The target is a HEPN domain protein from Thermoproteaceae.

Target sequence: MSLEVAEEYLKRAEEYLKAARTLLGEGLYNAAAVSAEIAAQLSVKALLIKLGVEPPRTHAVRTLLGVVAKYLGGEAADFAAQYRRELIILEDARSLGQYGVPGVDRERAEIAVKTAEAVVDLVKRLWSR

Starting binder sequence: DEERGRRLFEAAMLLLRDLPGYRFSEPAQREIERLVRLAGSHPEHAREIAAASAEFVAATRRRRERGEEEETEEEALRRRRR

Predicted starting complex, target first:
Amino acid sequence: MSLEVAEEYLKRAEEYLKAARTLLGEGLYNAAAVSAEIAAQLSVKALLIKLGVEPPRTHAVRTLLGVVAKYLGGEAADFAAQYRRELIILEDARSLGQYGVPGVDRERAEIAVKTAEAVVDLVKRLWSR
Amino acid sequence: DEERGRRLFEAAMLLLRDLPGYRFSEPAQREIERLVRLAGSHPEHAREIAAASAEFVAATRRRRERGEEEETEEEALRRRRR
Repeated sequence: MSLEVAEEYLKRAEEYLKAARTLLGEGLYNAAAVSAEIAAQLSVKALLIKLGVEPPRTHAVRTLLGVVAKYLGGEAADFAAQYRRELIILEDARSLGQYGVPGVDRERAEIAVKTAEAVVDLVKRLWSR
Repeated sequence: DEERGRRLFEAAMLLLRDLPGYRFSEPAQREIERLVRLAGSHPEHAREIAAASAEFVAATRRRRERGEEEETEEEALRRRRR
């Protein structure tokens, strides 16, 4: 896979994050949560592609961060430990937005969007390493 | 206002173009319909929103009728790249 593909993944991740913020602000919490999780997972996959690693076919952001940690070391692992609760909420919020009734509430959507922002920010910090 | 309309348009177009094979819960589907109505209420975006919404519905129906698996966001990205 190429750097061009990695940059495309990151660009799309940023588009989903922007959409997630808009959706959250409009009170569309289920859609916001799905968009936030897509942003987070695509950004981590983008970093893996940049490293020459084929990303696992998983939606689990924590699993993807674990793979990053094997290649880039401690910062990704430290992030995953520090944000463990929030990352679980983000992953669960996507599942609720896809299959759940009654679905994602405001608090979960807010956490999901903020957590996705933090993941994308981490990926961007690690991008030049 | 125009800035809000632009943000609504961009979000709607992203979801409608990328995710026709994607599974959404009933609450999420209603939210997407509301997003489409909000974005489409802006005259400068209404025609494009209507076209994208119609294609989203048609693509979703075709996949269900064929029994096709849900499309992941990666598969959608690859399809757009060609």

However plausible, the structures and binding effects described here are predictions, not measurements.

The first candidate carries L14F and E74Y. Binder Leu14 rests against target Glu15 and Tyr16, while binder Glu74 hydrogen-bonds to target Tyr9 and forms a salt bridge with target Lys45. The pair ranks worse than the start. Phenylalanine keeps the leucine's partners, but tyrosine only lies against Tyr9. The lost polar bonds may be responsible, though the two mutations are not separated here.

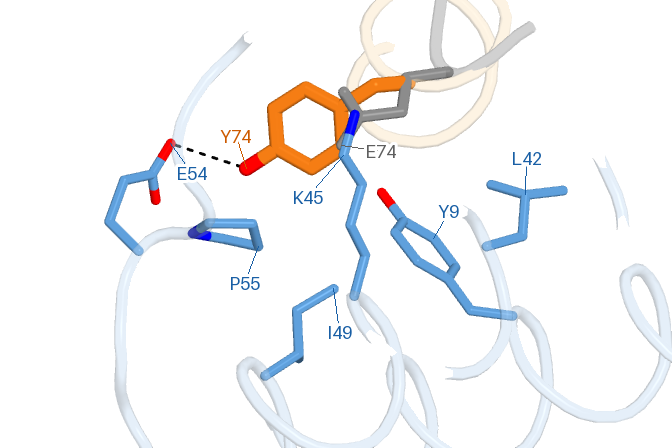
E74Y near target Tyr9 and Lys45, with the old side chain gray, the new one orange and target residues blue. Dashes in these pictures mark polar contacts in a single prediction; only those that persist from model to model count as bonds in the text.

Next, E10Q replaces a glutamate paired with target Lys18, and L14I replaces the leucine beside target Glu15 and Tyr16. Together they are predicted to be neutral, and the starting design stays. Isoleucine keeps both neighbors, whereas glutamine hardly reaches Lys18, suggesting that this salt bridge is dispensable.

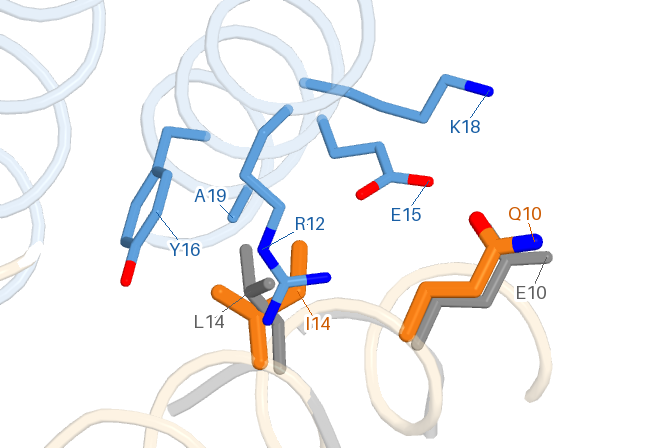
L14I and E10Q near target Glu15, Tyr16 and Lys18.

D18R and E31Y replace two acids. Binder Asp18 pairs with target Arg12 and hydrogen-bonds to target Tyr16. Binder Glu31 hydrogen-bonds to the target backbone at Tyr29, Asn30 and Ala31, and to the Asn30 side chain. The calculation strongly disfavors this candidate relative to the start and cannot place it reliably. Charge repulsion from Arg12 and loss of the backbone bonds are both possible causes.

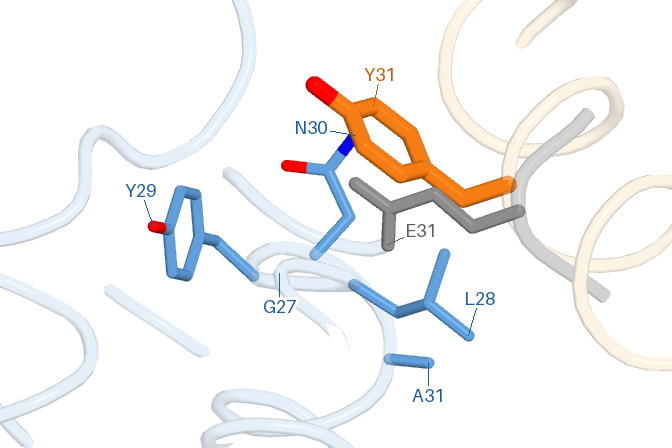
E31Y near target Tyr29, Asn30 and Ala31.

E31Q turns the same glutamate into an amide, while L35H replaces a leucine touching target Leu23 and Leu28. This candidate ranks far worse than the start, and its position on the target is uncertain. Removing the charge could weaken the backbone bonds, and histidine may be too polar for the leucine patch.

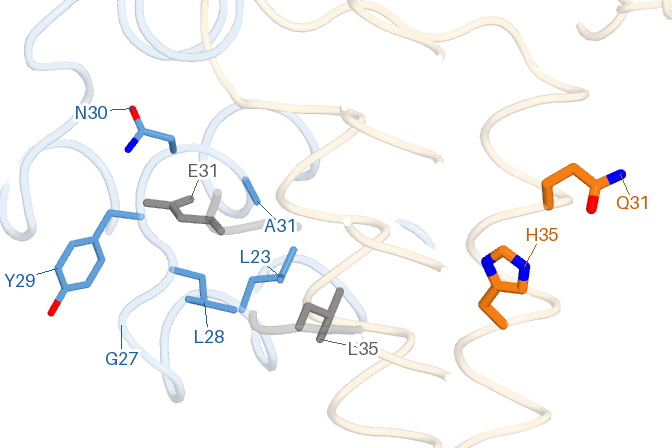
E31Q and L35H, overlaid on the earlier design's pose, near target Leu23, Leu28 and Asn30.

Y22L comes with A54R. Binder Tyr22 contacts target Val34, Ile38, Arg94 and Gln98, with a hydrogen bond to Arg94, whereas binder Ala54 has no consistent target partner. The combination is predicted to be very damaging to the starting design, and no dependable binding arrangement emerges. Leucine lacks tyrosine's reach and polar tip, but the new arginine might also disturb the binder's own fold.

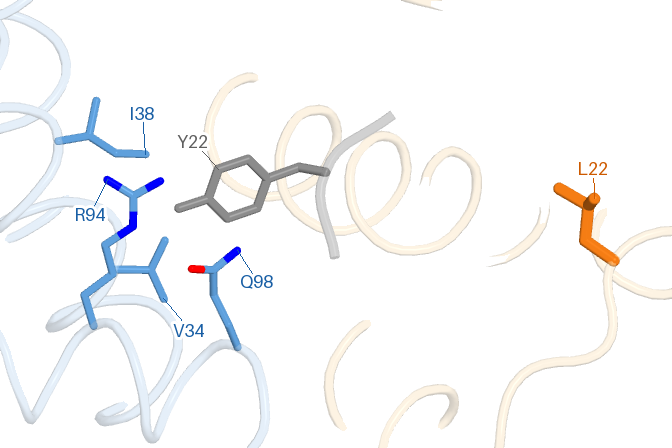
Y22L, overlaid on the earlier design's pose, near target Val34, Ile38, Arg94 and Gln98.

E31I alone replaces the glutamate bonded to the backbone of target Tyr29 through Ala31. It is predicted to diminish binding sharply compared with the start. Isoleucine touches only Ala31, and the binder shifts. A target helix begins here, and the exposed backbone NH groups at a helix start welcome a carboxylate. That role would fit the poor results with tyrosine, glutamine and isoleucine alike.

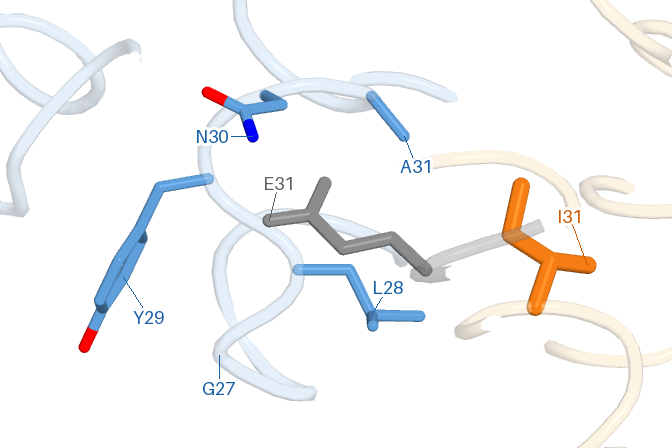
E31I near target Tyr29, Asn30 and Ala31.

R34M changes an arginine lying against target Leu28, and E74Y again changes the glutamate bonded to target Tyr9 and Lys45. The candidate ranks level with the start and is not kept. Methionine preserves the Leu28 contact, and tyrosine touches Tyr9. Losing the Lys45 salt bridge can thus be tolerated, which casts some suspicion on L14F in the first candidate.

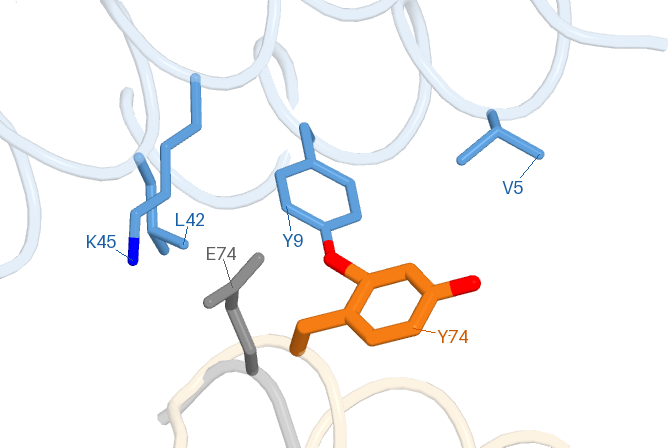
E74Y near target Val5, Tyr9, Leu42 and Lys45.

D18W exchanges the aspartate bonded to target Arg12 and Tyr16 for tryptophan. The mutation is predicted to be tolerated without gain, so the start remains the best design so far. The ring lies against both residues, and this packing may compensate for the lost polar bonds.

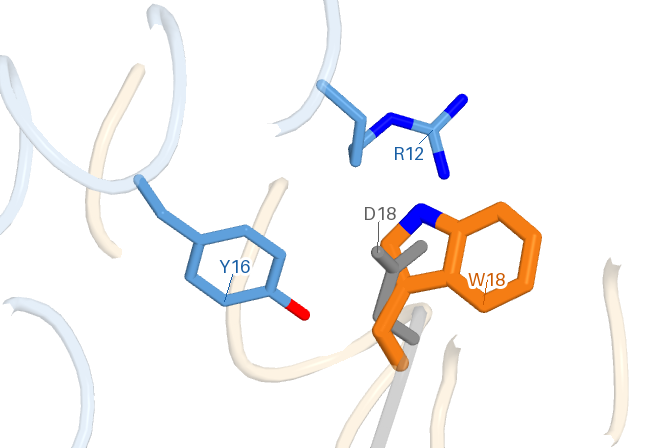
D18W near target Arg12 and Tyr16.

R80W replaces a binder arginine that sits close to the equally positive target Arg12. Against the start, it is heavily disfavored by the calculation. Tryptophan contacts Arg12, but the binder moves and its Asp18 loses the salt bridge to that residue. Relieving a repulsion with a bulky ring seems to cost more than it gains.

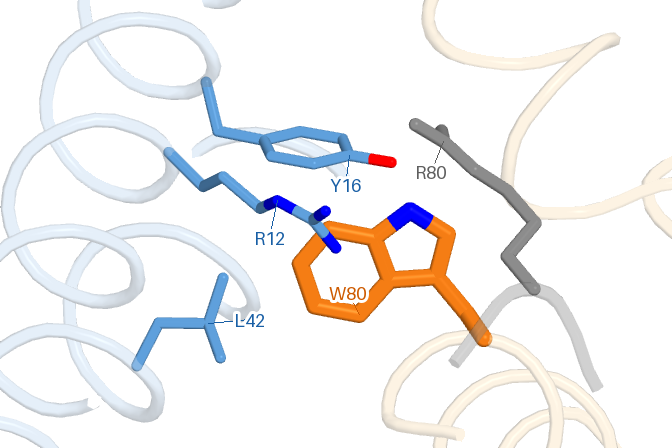
R80W near target Arg12, Tyr16 and Leu42, with the old binder overlaid on the new pose.

E31D shortens the acid bonded to target Tyr29 through Ala31, and L77I reshapes a side chain touching target Glu8, Tyr9 and Arg12. The pair ranks better than the start, and both mutations are carried forward. Aspartate keeps the hydrogen bonds and adds packing against Ala31, while isoleucine contacts Arg12 and target Leu42. A snugger helix cap or the new hydrophobic contact could explain the gain, but neither is tested alone.

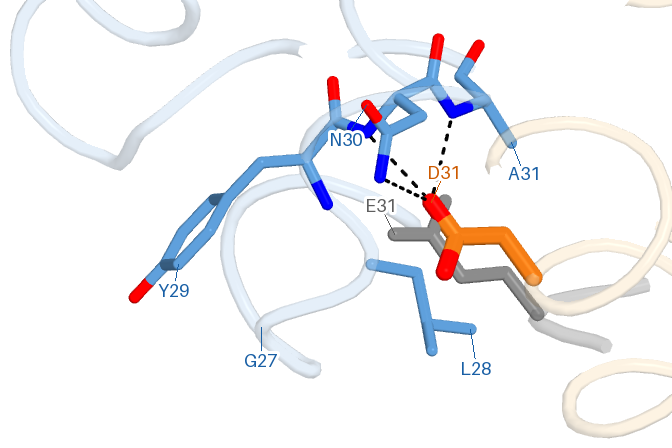
E31D near target Leu28, Tyr29, Asn30 and Ala31.

E73I, in the binder's fourth helix, replaces a glutamate that touches target Ile38 and pairs with target Arg94, close to the negative target Glu37. It is predicted to boost binding and joins E31D and L77I in the best design so far. Isoleucine nestles against target Tyr16, Ile38 and Leu42. Covering this hydrophobic patch and removing the repulsion probably outweigh the lost salt bridge.

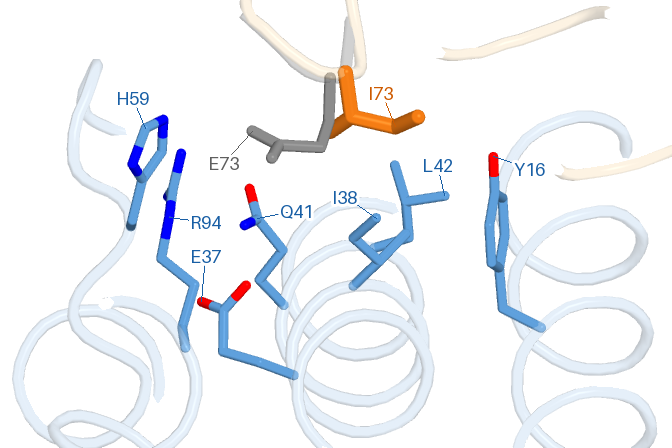
E73I near target Tyr16, Glu37, Ile38, Leu42 and Arg94.

Y22R and A28E follow. Binder Tyr22 now rests on target Ile38 and Gln98, and binder Ala28 grazes target Asn30, Gly97 and Gln98. The predicted effect is neutral, and neither mutation is kept. Arginine touches target Val34 but approaches the positive target Arg94, while glutamate contacts Asn30 and Val34. The added packing may offset that repulsion and the loss of backbone hydrogen bonds to Gln98.

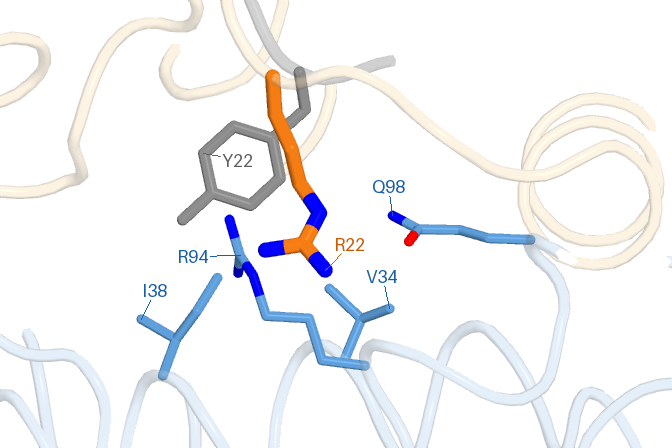
Y22R near target Val34, Ile38, Arg94 and Gln98.

E74K reverses the charge of the glutamate lying against target Tyr9 and paired with target Lys45. It ranks far worse than the best design so far. Lysine merely brushes Tyr9, and binder Leu19 and Tyr22 lose contact with target Ile38. Since an uncharged tyrosine is tolerated here in one earlier pairing, the likely problem is a positive charge near Lys45, beyond the missing salt bridge.

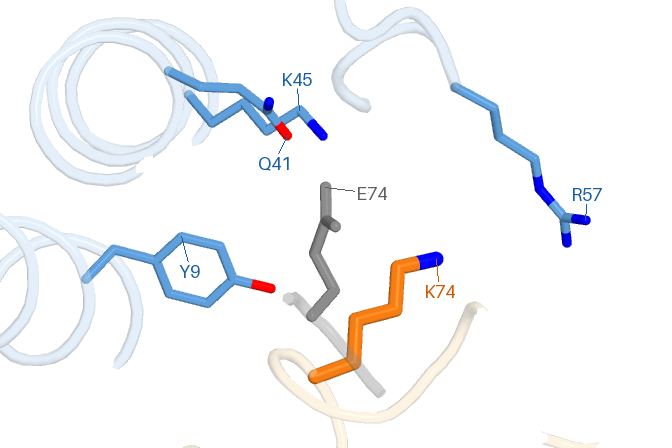
E74K near target Tyr9, Lys45 and Arg57.

P27T replaces a proline touching target Val101 and Pro102, and I77Q an isoleucine now surrounded by target Glu8, Tyr9, Arg12 and Leu42. The calculation disfavors the pair. Threonine makes only glancing contacts, while glutamine hydrogen-bonds to Arg12 and keeps Leu42 but leaves Glu8 and Tyr9. Reduced nonpolar packing at either site could account for the decline.

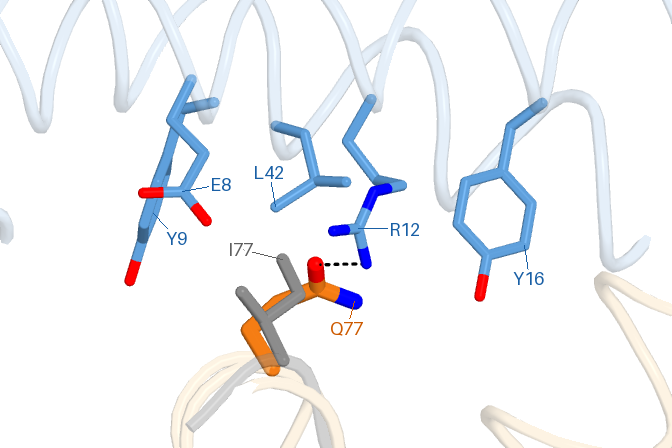
I77Q near target Glu8, Tyr9, Arg12 and Leu42.

R6E changes an arginine near target Lys18, and I73E restores glutamate where isoleucine touches target Tyr16, Ile38 and Leu42. This candidate is predicted to be deleterious. Binder Glu6 finds no lasting partner, and binder Glu73 regains the salt bridge to target Arg94 but loses Tyr16. The result agrees with the earlier preference for isoleucine, although R6E may contribute.

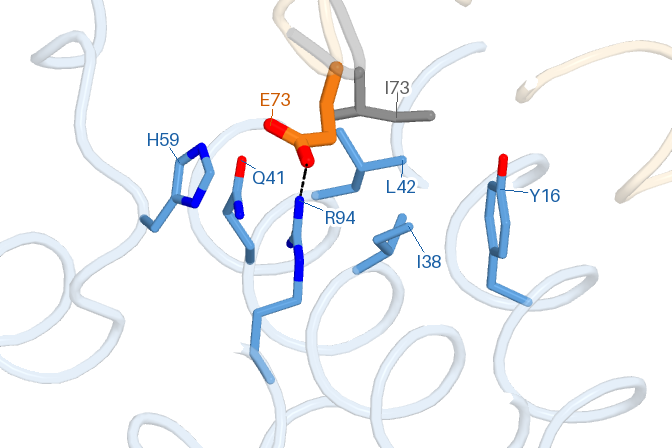
I73E near target Tyr16, Ile38, Leu42 and Arg94.

P27H and I73T alter the proline against target Val101 and Pro102 and the isoleucine against target Tyr16, Ile38 and Leu42. They rank much worse than the best design so far. Histidine retains only Val101, and threonine retains only Leu42 while adding a hydrogen bond to target Arg94. That bond apparently cannot repay the packing lost across the two sites.

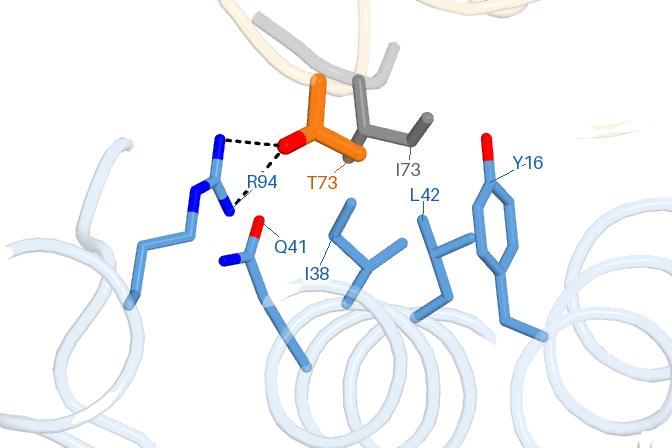
I73T near target Tyr16, Ile38, Leu42 and Arg94.

E70Q neutralizes a binder loop glutamate that hydrogen-bonds to target Gln98 and Tyr99. Binding is predicted to diminish. Glutamine loses both bonds and only skims target Arg94, and the backbone bond from binder Arg23 to Gln98 also disappears. The carboxylate, a stronger hydrogen-bond acceptor than the amide, probably helps hold this region together.

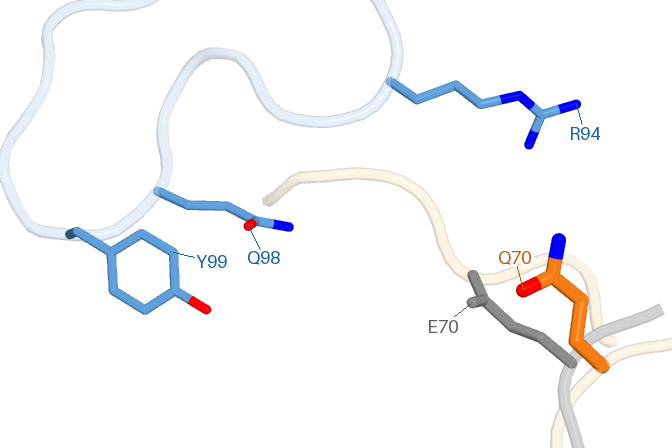
E70Q near target Arg94, Gln98 and Tyr99.

I77N puts asparagine in place of the isoleucine among target Glu8, Tyr9, Arg12 and Leu42. It is predicted to be highly damaging. Asparagine hydrogen-bonds to Arg12 but gives up the packing. This single mutation supports what the glutamine variant suggests: position 77 seems to need nonpolar bulk more than a hydrogen bond.

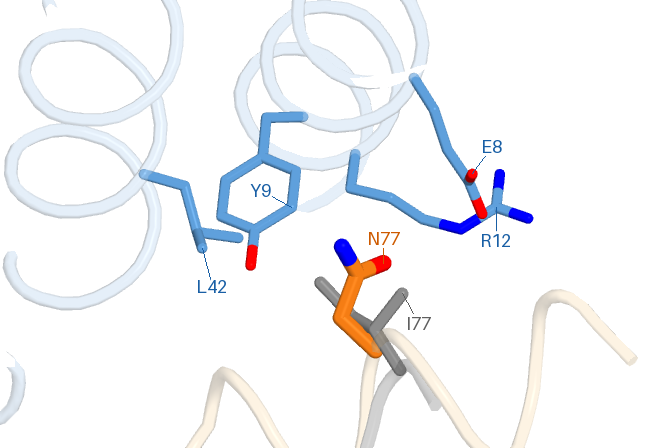
I77N near target Glu8, Tyr9, Arg12 and Leu42.

D18V replaces the aspartate bonded to target Arg12 and Tyr16, and I73W the isoleucine on target Tyr16, Ile38 and Leu42. The candidate is strongly disfavored by the calculation. Valine scarcely meets Tyr16, while tryptophan lies against Ile38 and target Arg94, leaving Tyr16 and Leu42. Valine may be too short to replace the aspartate's bonds with packing, or tryptophan too large for its patch.

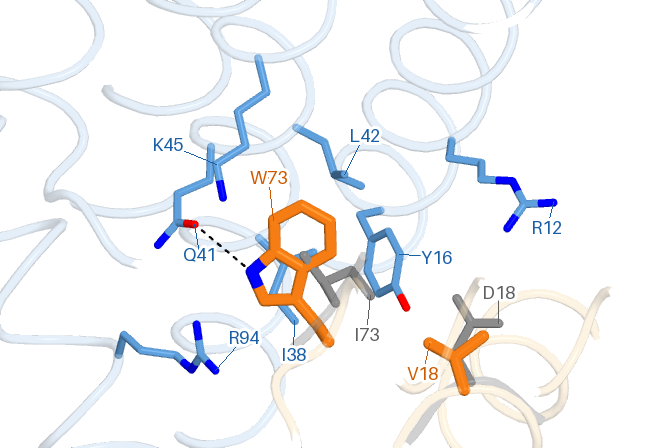
I73W and D18V near target Arg12, Tyr16, Ile38 and Arg94.

The best design overall carries E31D, E73I and L77I. It ranks far better than the start, and its interface is predicted with confidence.

Final binder sequence: DEERGRRLFEAAMLLLRDLPGYRFSEPAQRDIERLVRLAGSHPEHAREIAAASAEFVAATRRRRERGEEEETIEEAIRRRRR

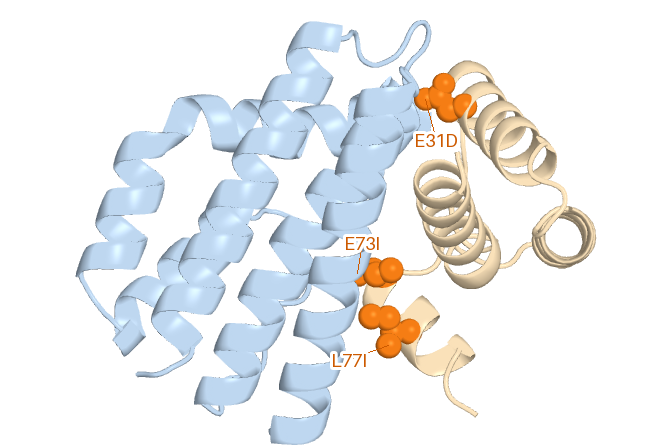
The final complex, with the target pale blue, the binder pale orange and the side chains changed by E31D, E73I and L77I as orange spheres.

For this target, the predictions favor an acid at binder position 31, aspartate in the best design, to cap the target helix at Tyr29 through Ala31. They also favor medium-sized hydrophobic side chains at binder positions 73 and 77, where isoleucines together cover target Tyr9, Tyr16, Ile38 and Leu42. Around these, binder Glu70 bonds to target Gln98 and Tyr99, binder Glu74 pairs with target Lys45, and binder Asp18 engages target Arg12 and Tyr16, though tryptophan serves about as well there. Binder Leu14, Tyr22, Pro27 and Leu35 supply further packing, but the evidence for each comes only from paired mutations.

The calculations argue against removing the charge at binder position 31 or 70, placing a positive charge at 74, or putting tryptophan at 80. They also disfavor polar residues at 73 and 77, even when these gain a hydrogen bond or salt bridge in exchange for hydrophobic contact.